Client: The target is the Streptococcus preprotein translocase subunit SecB: MDTKENKSSFQFTRPILKEAIFLSNETHLSEGELTFKFEVNAEEPQNSEENNKQYAKVFLTVSNFDFLPENQENIEEPYFLRVTMGATFTWFKDSPYDVDNLLKINAPSLLLSYIRPVITDLTGLSEYNEEFIPFIDFSANNKKDTL

The starting design is a 71-residue minibinder: MKIKIAIYYDDDGEIRELILVLDANKRYRAIFIFDDGKIVELEIKSDGSIDVYFNGRKIRIKAGEELKIII

Predicted structure:
């Protein structure tokens, strides 16, 4: 079996940083643990100019907040952190793979590998310890309940 | 006493606003990275002064007024 016969139809562009937000209250350091949320946004697939290909943009947001509160003077969290990265993913129209799973599981797993160093670097700029995000199982978030 | 900081940035052709309202007697650090690669870093000190880092420049300002940053 050679690489041409087993070349994945699922490809991607170099991920880009769409945004990063870091806000830390450093007056009195919190000792509490942070809970991160992982939010996948996959745009609708579109046909490429190459008639046998489709593409979609996928973004992953890793954050510990939904919205910055209107007043941050009394934040109790160690910090607020949000990082969004995205890339364009492409595949052949006749791909044997479930494209929905690729965009909702494989794409965010790839994007997380690029987000981890950003989070480590941002948290390392504060008086808090650097944060490291473990491996995340995105398939658990996309499992379909059978009816 | 409160410090208000407003950062205005372009998001796909639309101007957006990011607002911080902070306690001038506390210390904060903030970093914002936008999709055009611009970075705003803020260090809010307990004496009410703010160090703003943008485009390789550092500006120190006093608390008590609204700070607007346009990028």
């Amino acid at each position: 079996m050679d690489t041409k016969e087993n070349k994945s139809s699922f490809q991607f562009t170099r991920p880009i940083l769409k945004e990063a937000i870091f806000l830390s209250n450093e007056t009195h350091l919190s000792e509490g643990e942070l809970t991160f949320k992982f939010e996948v946004n996959a745009e609708e697939p579109q046909n490429s100019e190459e008639n046998n290909k489709q593409y979609a943009k996928v973004f992953l947001t890793v954050s510990n907040f939904d919205f910055l509160p209107e007043n941050q003077e009394n934040i109790e969290e160690p910090y607020f952190l949000r990082v969004t990265m995205g890339a364009t993913f492409t595949w052949f129209k006749d791909s044997p793979y479930d494209v929905d799973n690729l965009l909702k599981i494989n794409a965010p797993s790839l994007l997380l590998s690029y987000i981890r160093p950003v989070i480590t670097d941002l948290t390392g700029l504060s008086e808090y310890n650097e944060e490291f995000i473990p491996f995340i199982d995105f398939s658990a978030n996309n499992k379909k309940d059978t009816l | 006493m409160k410090i208000k900081i407003a950062i205005y940035y372009d998001d796909d052709g639309e101007i957006r606003e990011l607002i911080l309202v902070l306690d001038a007697n506390k210390r904060y650090r903030a970093i914002f990275i936008f999709d055009d690669g611009k970075i705003v870093e803020l260090e809010i000190k307990s004496d009410g002064s703010i160090d703003v880092y943008f485009n390789g420049r550092k500006i120190r300002i006093k608390a008590g007024e609204e700070l607007k940053i346009i990028i």

Where does it sit?

Consultant: Its third strand pairs, backbone to backbone, with the target strand running through K18, A20, F22 and S24. Its side chains also reach the target's helical L122 and L125, and its second strand lies by target Q72 and E73. Every structure and binding effect here comes from computation, not measurement. Each mutant is compared with the parent, the best design so far.

Client: What happens with Y28->R and I31->K in the binder?

Consultant: Computed binding goes down sharply, and no reliable pose emerges. In the parent, Y28 rests against target L23 and N25, and I31 against target F22, L122 and L125. A charged lysine probably suits that greasy patch poorly, though either mutation could be responsible.

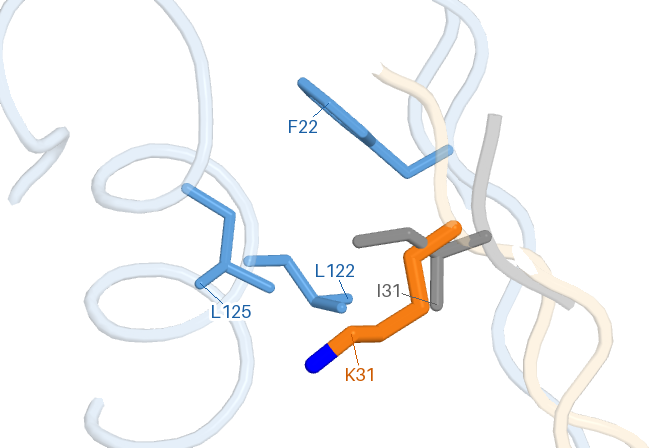
I31->K overlaid on the parent's pose near target F22, L122 and L125, with the old side chain gray, the new one orange and target residues blue. In every panel, a dashed line is a polar contact in that particular model; the text goes by what most predictions agree on, which may be fewer bonds.

Client: And I19->A with I33->R?

Consultant: The mutant scores far below the parent and cannot be placed with confidence. Binder I19 has no steady target contact, but I33 packs against target L17 and A20. Arginine there may bury a charge, while alanine at 19 could loosen the binder's own fold.

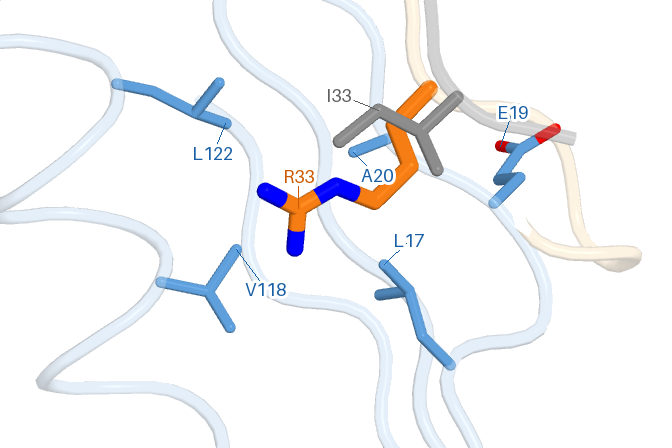
I33->R superimposed on the parent's pose near target L17, A20 and L122.

Client: What about L22->R with R29->Y?

Consultant: The modelled interface deteriorates badly, leaving the pose uncertain. Binder L22 normally touches target Q72. Binder R29 pairs with target S24, lies against L125 and hydrogen-bonds to the L125 backbone, a bond tyrosine may be unable to reproduce. This pair cannot tell us which mutation matters.

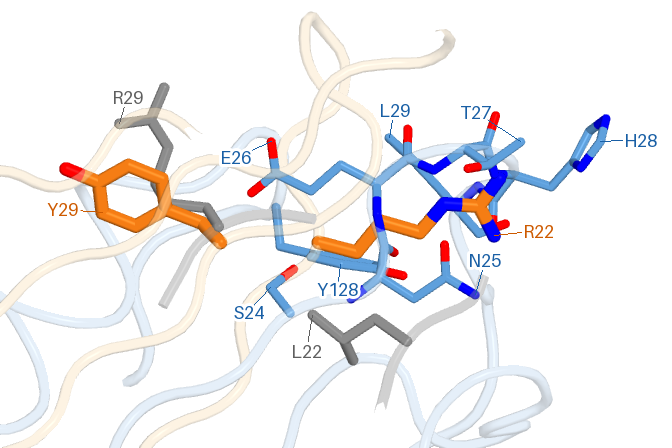
R29->Y and L22->R overlaid on the parent's pose, with target S24 through L29 and Y128.

Client: How does R29->W do alone?

Consultant: It ranks far lower, with no dependable pose. The likely lesson is that arginine's slim, flexible chain and hydrogen-bonding tip fit beside target L125 in a way a rigid ring cannot.

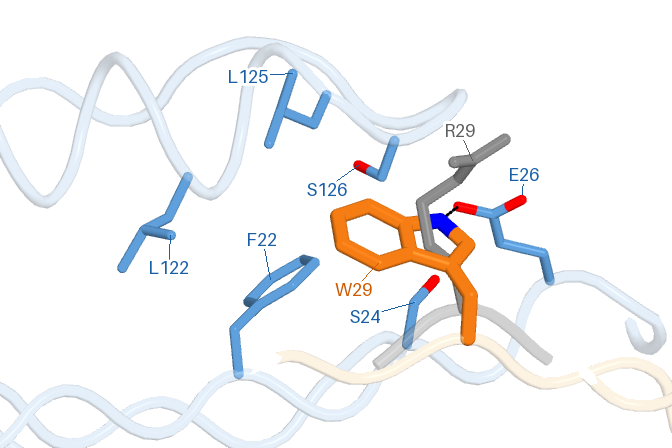
R29->W with target F22, S24, L122 and L125.

Client: And L22->R alone?

Consultant: It is predicted to weaken binding greatly, and the pose is again unresolved. So this mutation could account for the drop seen alongside R29->Y. Losing one contact with target Q72 hardly explains so much; perhaps the leucine also supports the binder's fold.

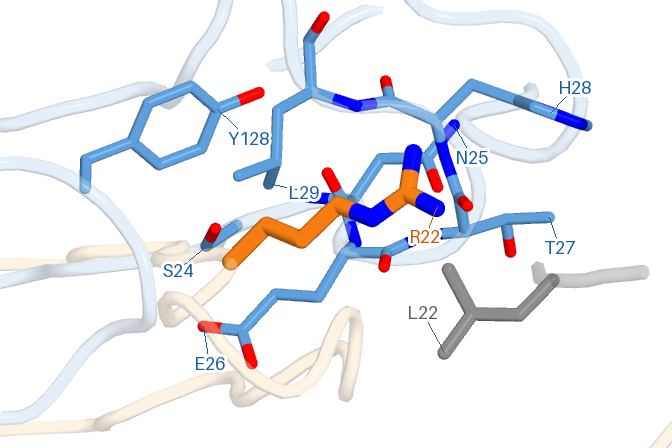
L22->R superimposed on the parent's pose, with target S24 through L29 and Y128.

Client: What do D11->I and A30->G do?

Consultant: The modelled interface improves, and this mutant becomes the parent. Binder D11 only grazed target K18, whereas I11 packs against target E19. G30 gives up alanine's packing on target L23. Elsewhere, binder Y9 gains a hydrogen bond to target E19, D12 a salt bridge to target K18, and L18 contact with target I21. The binder may sit closer along the target strand, but neither mutation can be credited alone.

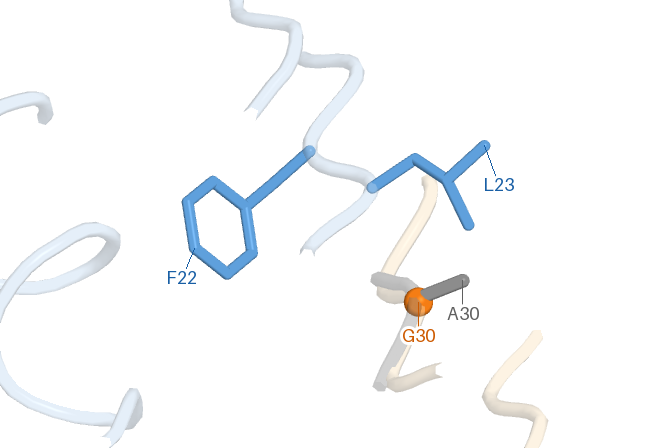
A30->G beside target F22 and L23.

Client: What about F34->K with D35->E?

Consultant: Computed binding falls steeply. Binder residue 34 only brushes target K18, before and after. E35 keeps aspartate's contacts with K18 and adds target I16, while binder I33 loses its packing on target A20. These modest shifts leave the size of the drop unexplained.

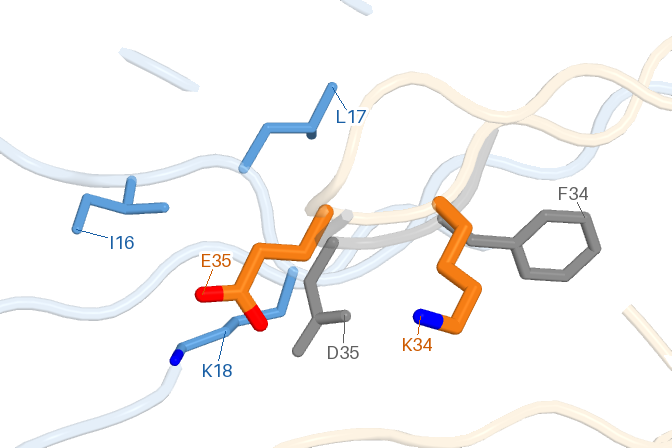
D35->E and F34->K near target I16, L17 and K18.

Client: And Y9->W with L18->I?

Consultant: That scores far below the parent. Binder W9 lies against target E19 and I21 but loses tyrosine's hydrogen bond to E19. Binder I18 keeps target I21 and adds R82. The extra packing may be a poor trade for that bond, although the two mutations are not separated.

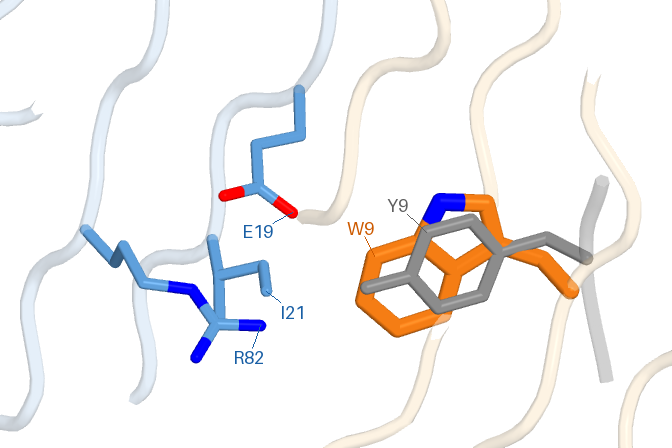
Y9->W among target E19, I21 and R82.

Client: What does F32->P do?

Consultant: The mutant ranks far lower and has no trustworthy pose. Binder F32 packs against target I21 from the middle of the pairing strand. Proline lacks a backbone NH and bends strands, so it probably disrupts the pairing.

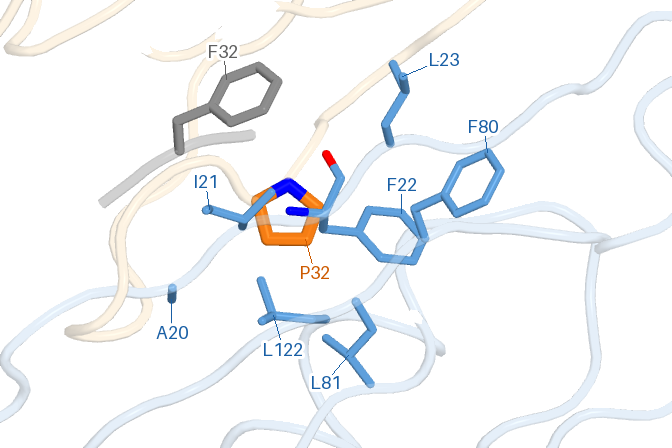
F32->P overlaid on the parent's pose, with target A20 through L23.

Client: How about K26->S with F32->M?

Consultant: It scores about level with the parent, which stays. Binder S26 only skims target T27 and its neighbors, where lysine packed against T27, and M32 retains target I21. The pose shifts, taking binder I33 off target L17 and A20. Position 32 apparently can do without an aromatic ring.

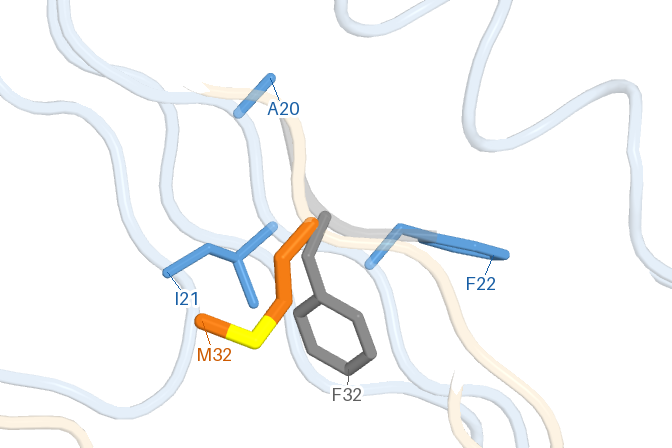
F32->M beside target A20, I21 and F22.

Client: And D35->E by itself?

Consultant: Computed binding goes up, making this the new parent. Binder E35 keeps the salt bridge and packing with target K18, and its extra methylene plausibly lets it reach target I16. The backbone bond to K18 is lost, as is binder I33's packing on target A20, but binder F32 gains target L23 and R27 gains a salt bridge to target E26. This points to F34->K as the liability in the earlier pair, perhaps through the binder's fold.

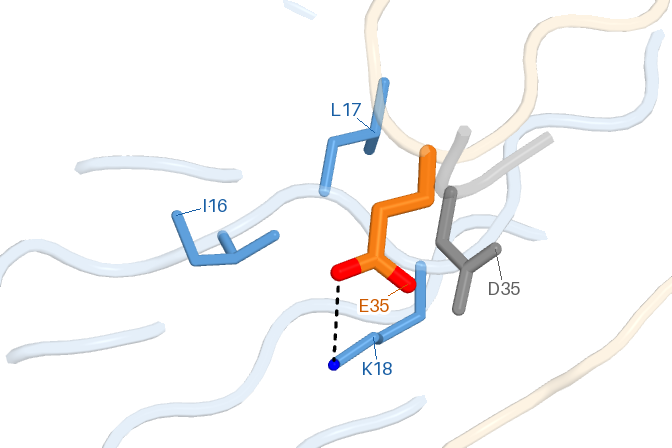
D35->E with target I16, L17 and K18.

Client: What about R16->K with D23->P?

Consultant: The mutant ranks lower. Neither binder position holds a steady target contact, before or after. Yet binder Y9 loses target E19 and I11 loses target K18, despite new packing on target F80 elsewhere. The effect looks indirect, possibly from proline reshaping the second strand.

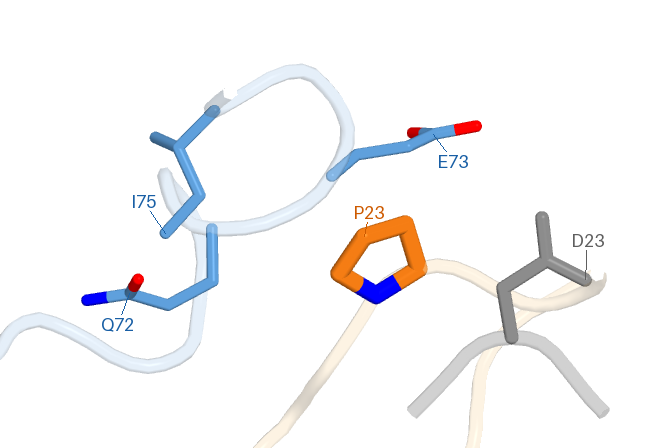
D23->P near target Q72, E73 and I75.

Client: And L18->Q with I19->V?

Consultant: The modelled interface deteriorates. Binder Q18 keeps target I21 and hydrogen-bonds to target R82, but the shorter V19 loses isoleucine's packing on target P69 and its backbone bond to Q72. Binder Y9 and I11 also lose some packing. The new polar contact seems not to repay those losses.

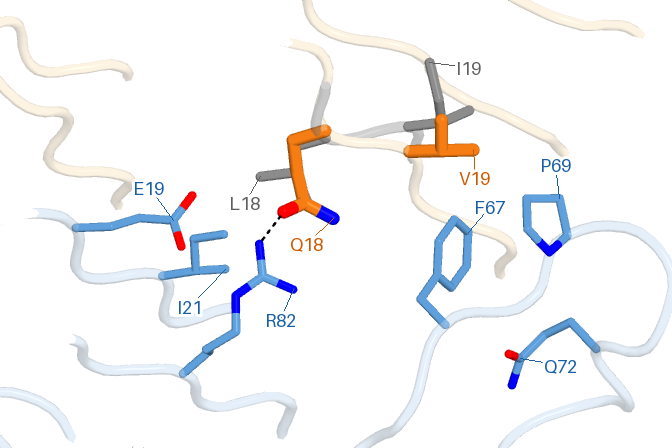
L18->Q and I19->V with target I21, P69, Q72 and R82.

Client: What happens with G30->P and E35->V?

Consultant: The pair is predicted to weaken binding severely, and no convincing pose remains. Binder G30 hardly touches the target, but proline there could distort the pairing strand. Valine at 35 also removes the charge that pairs with target K18. Either might be enough.

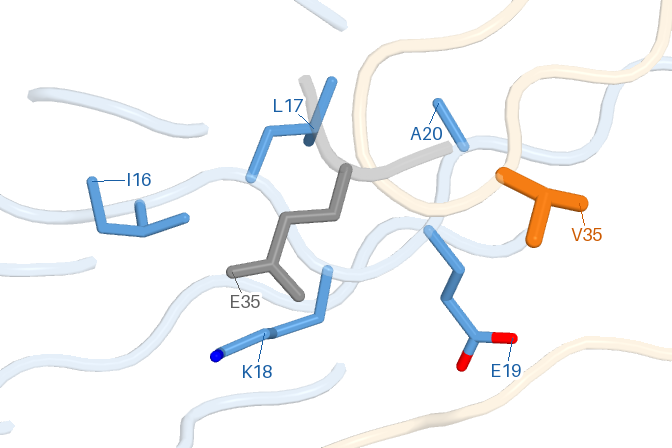
E35->V superimposed on the parent's pose, with target I16 through A20.

Client: How does V21->I fare?

Consultant: Computed binding is essentially unchanged, so the parent is kept. Binder V21's backbone hydrogen-bonds to target Q72, while I21 merely grazes target E70 and Q72. Binder I33 regains target A20, which may offset that loss.

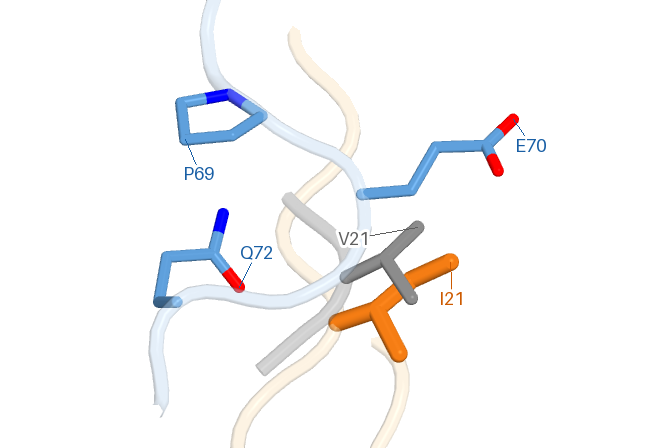
V21->I near target P69, E70 and Q72.

Client: And K2->S?

Consultant: It ranks about the same and is not carried forward. Binder K2 formed a salt bridge with target E73 in the starting design, but has no steady contact in this parent, and neither does serine. There seems to be little to lose.

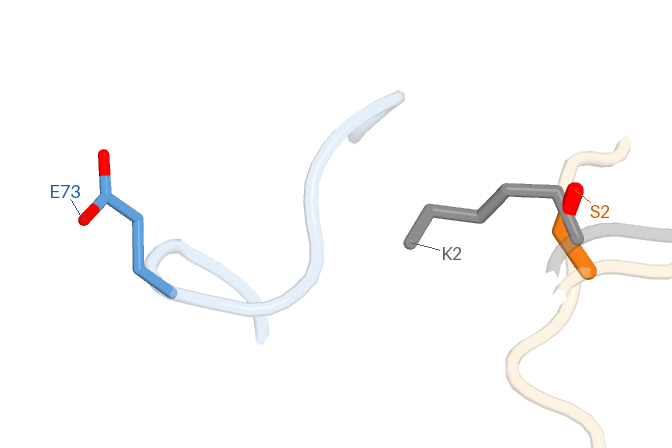
K2->S with target E73.

Client: What about Y9->M with I31->V?

Consultant: The mutant scores far below the parent. Binder M9 loses both the hydrogen bond and the packing with target E19. V31 still pairs with the backbone of target F22 but no longer reaches L125. Both losses plausibly contribute.

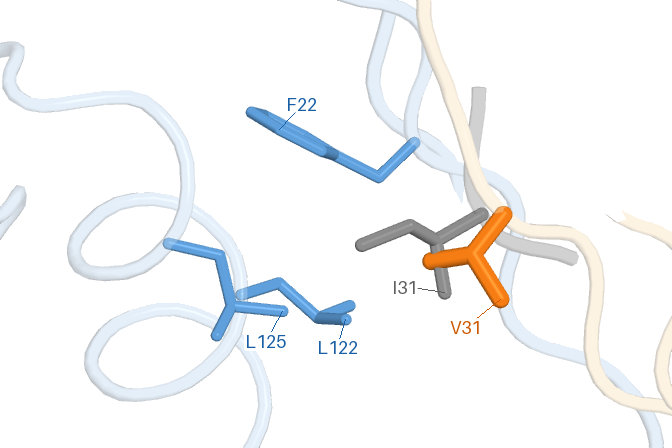
I31->V near target F22, L122 and L125.

Client: Which design comes out best?

Consultant: The one carrying D11->I, A30->G and D35->E, which ranks far above the start and has a confidently predicted interface: MKIKIAIYYDIDGEIRELILVLDANKRYRGIFIFEDGKIVELEIKSDGSIDVYFNGRKIRIKAGEELKIII

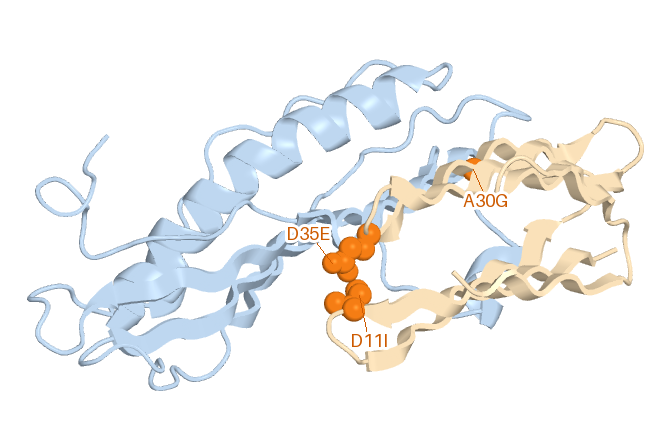
The final complex, with the target pale blue, the binder pale orange and side chains that differ from the start as orange spheres.

Client: So what does this target want from a binder?

Consultant: The predictions favor an unbroken strand pairing with target A20, F22 and S24 through binder positions 33, 31 and 29. They favor arginine at 29 and isoleucine at 31 against target L125, isoleucine at 33 against target L17, and a hydrophobic residue at 32 over target I21. Binder Y28 covers target L23 and N25, and R27 pairs with target E26 and E127.

At the other end, they favor glutamate at 35 and aspartate at 12 around target K18, and tyrosine at 9 to hydrogen-bond with target E19. Isoleucine at 11 and glycine at 30 are supported only as a pair. Binder I19 against target P69 also looks worth keeping, while positions 2, 21 and 26 appear more forgiving.

The predictions argue against proline in the pairing strand, aromatic rings at 29 and arginine at 22. Less certainly, since these mutations came in pairs, they disfavor positive charges at binder positions 31, 33 and 34.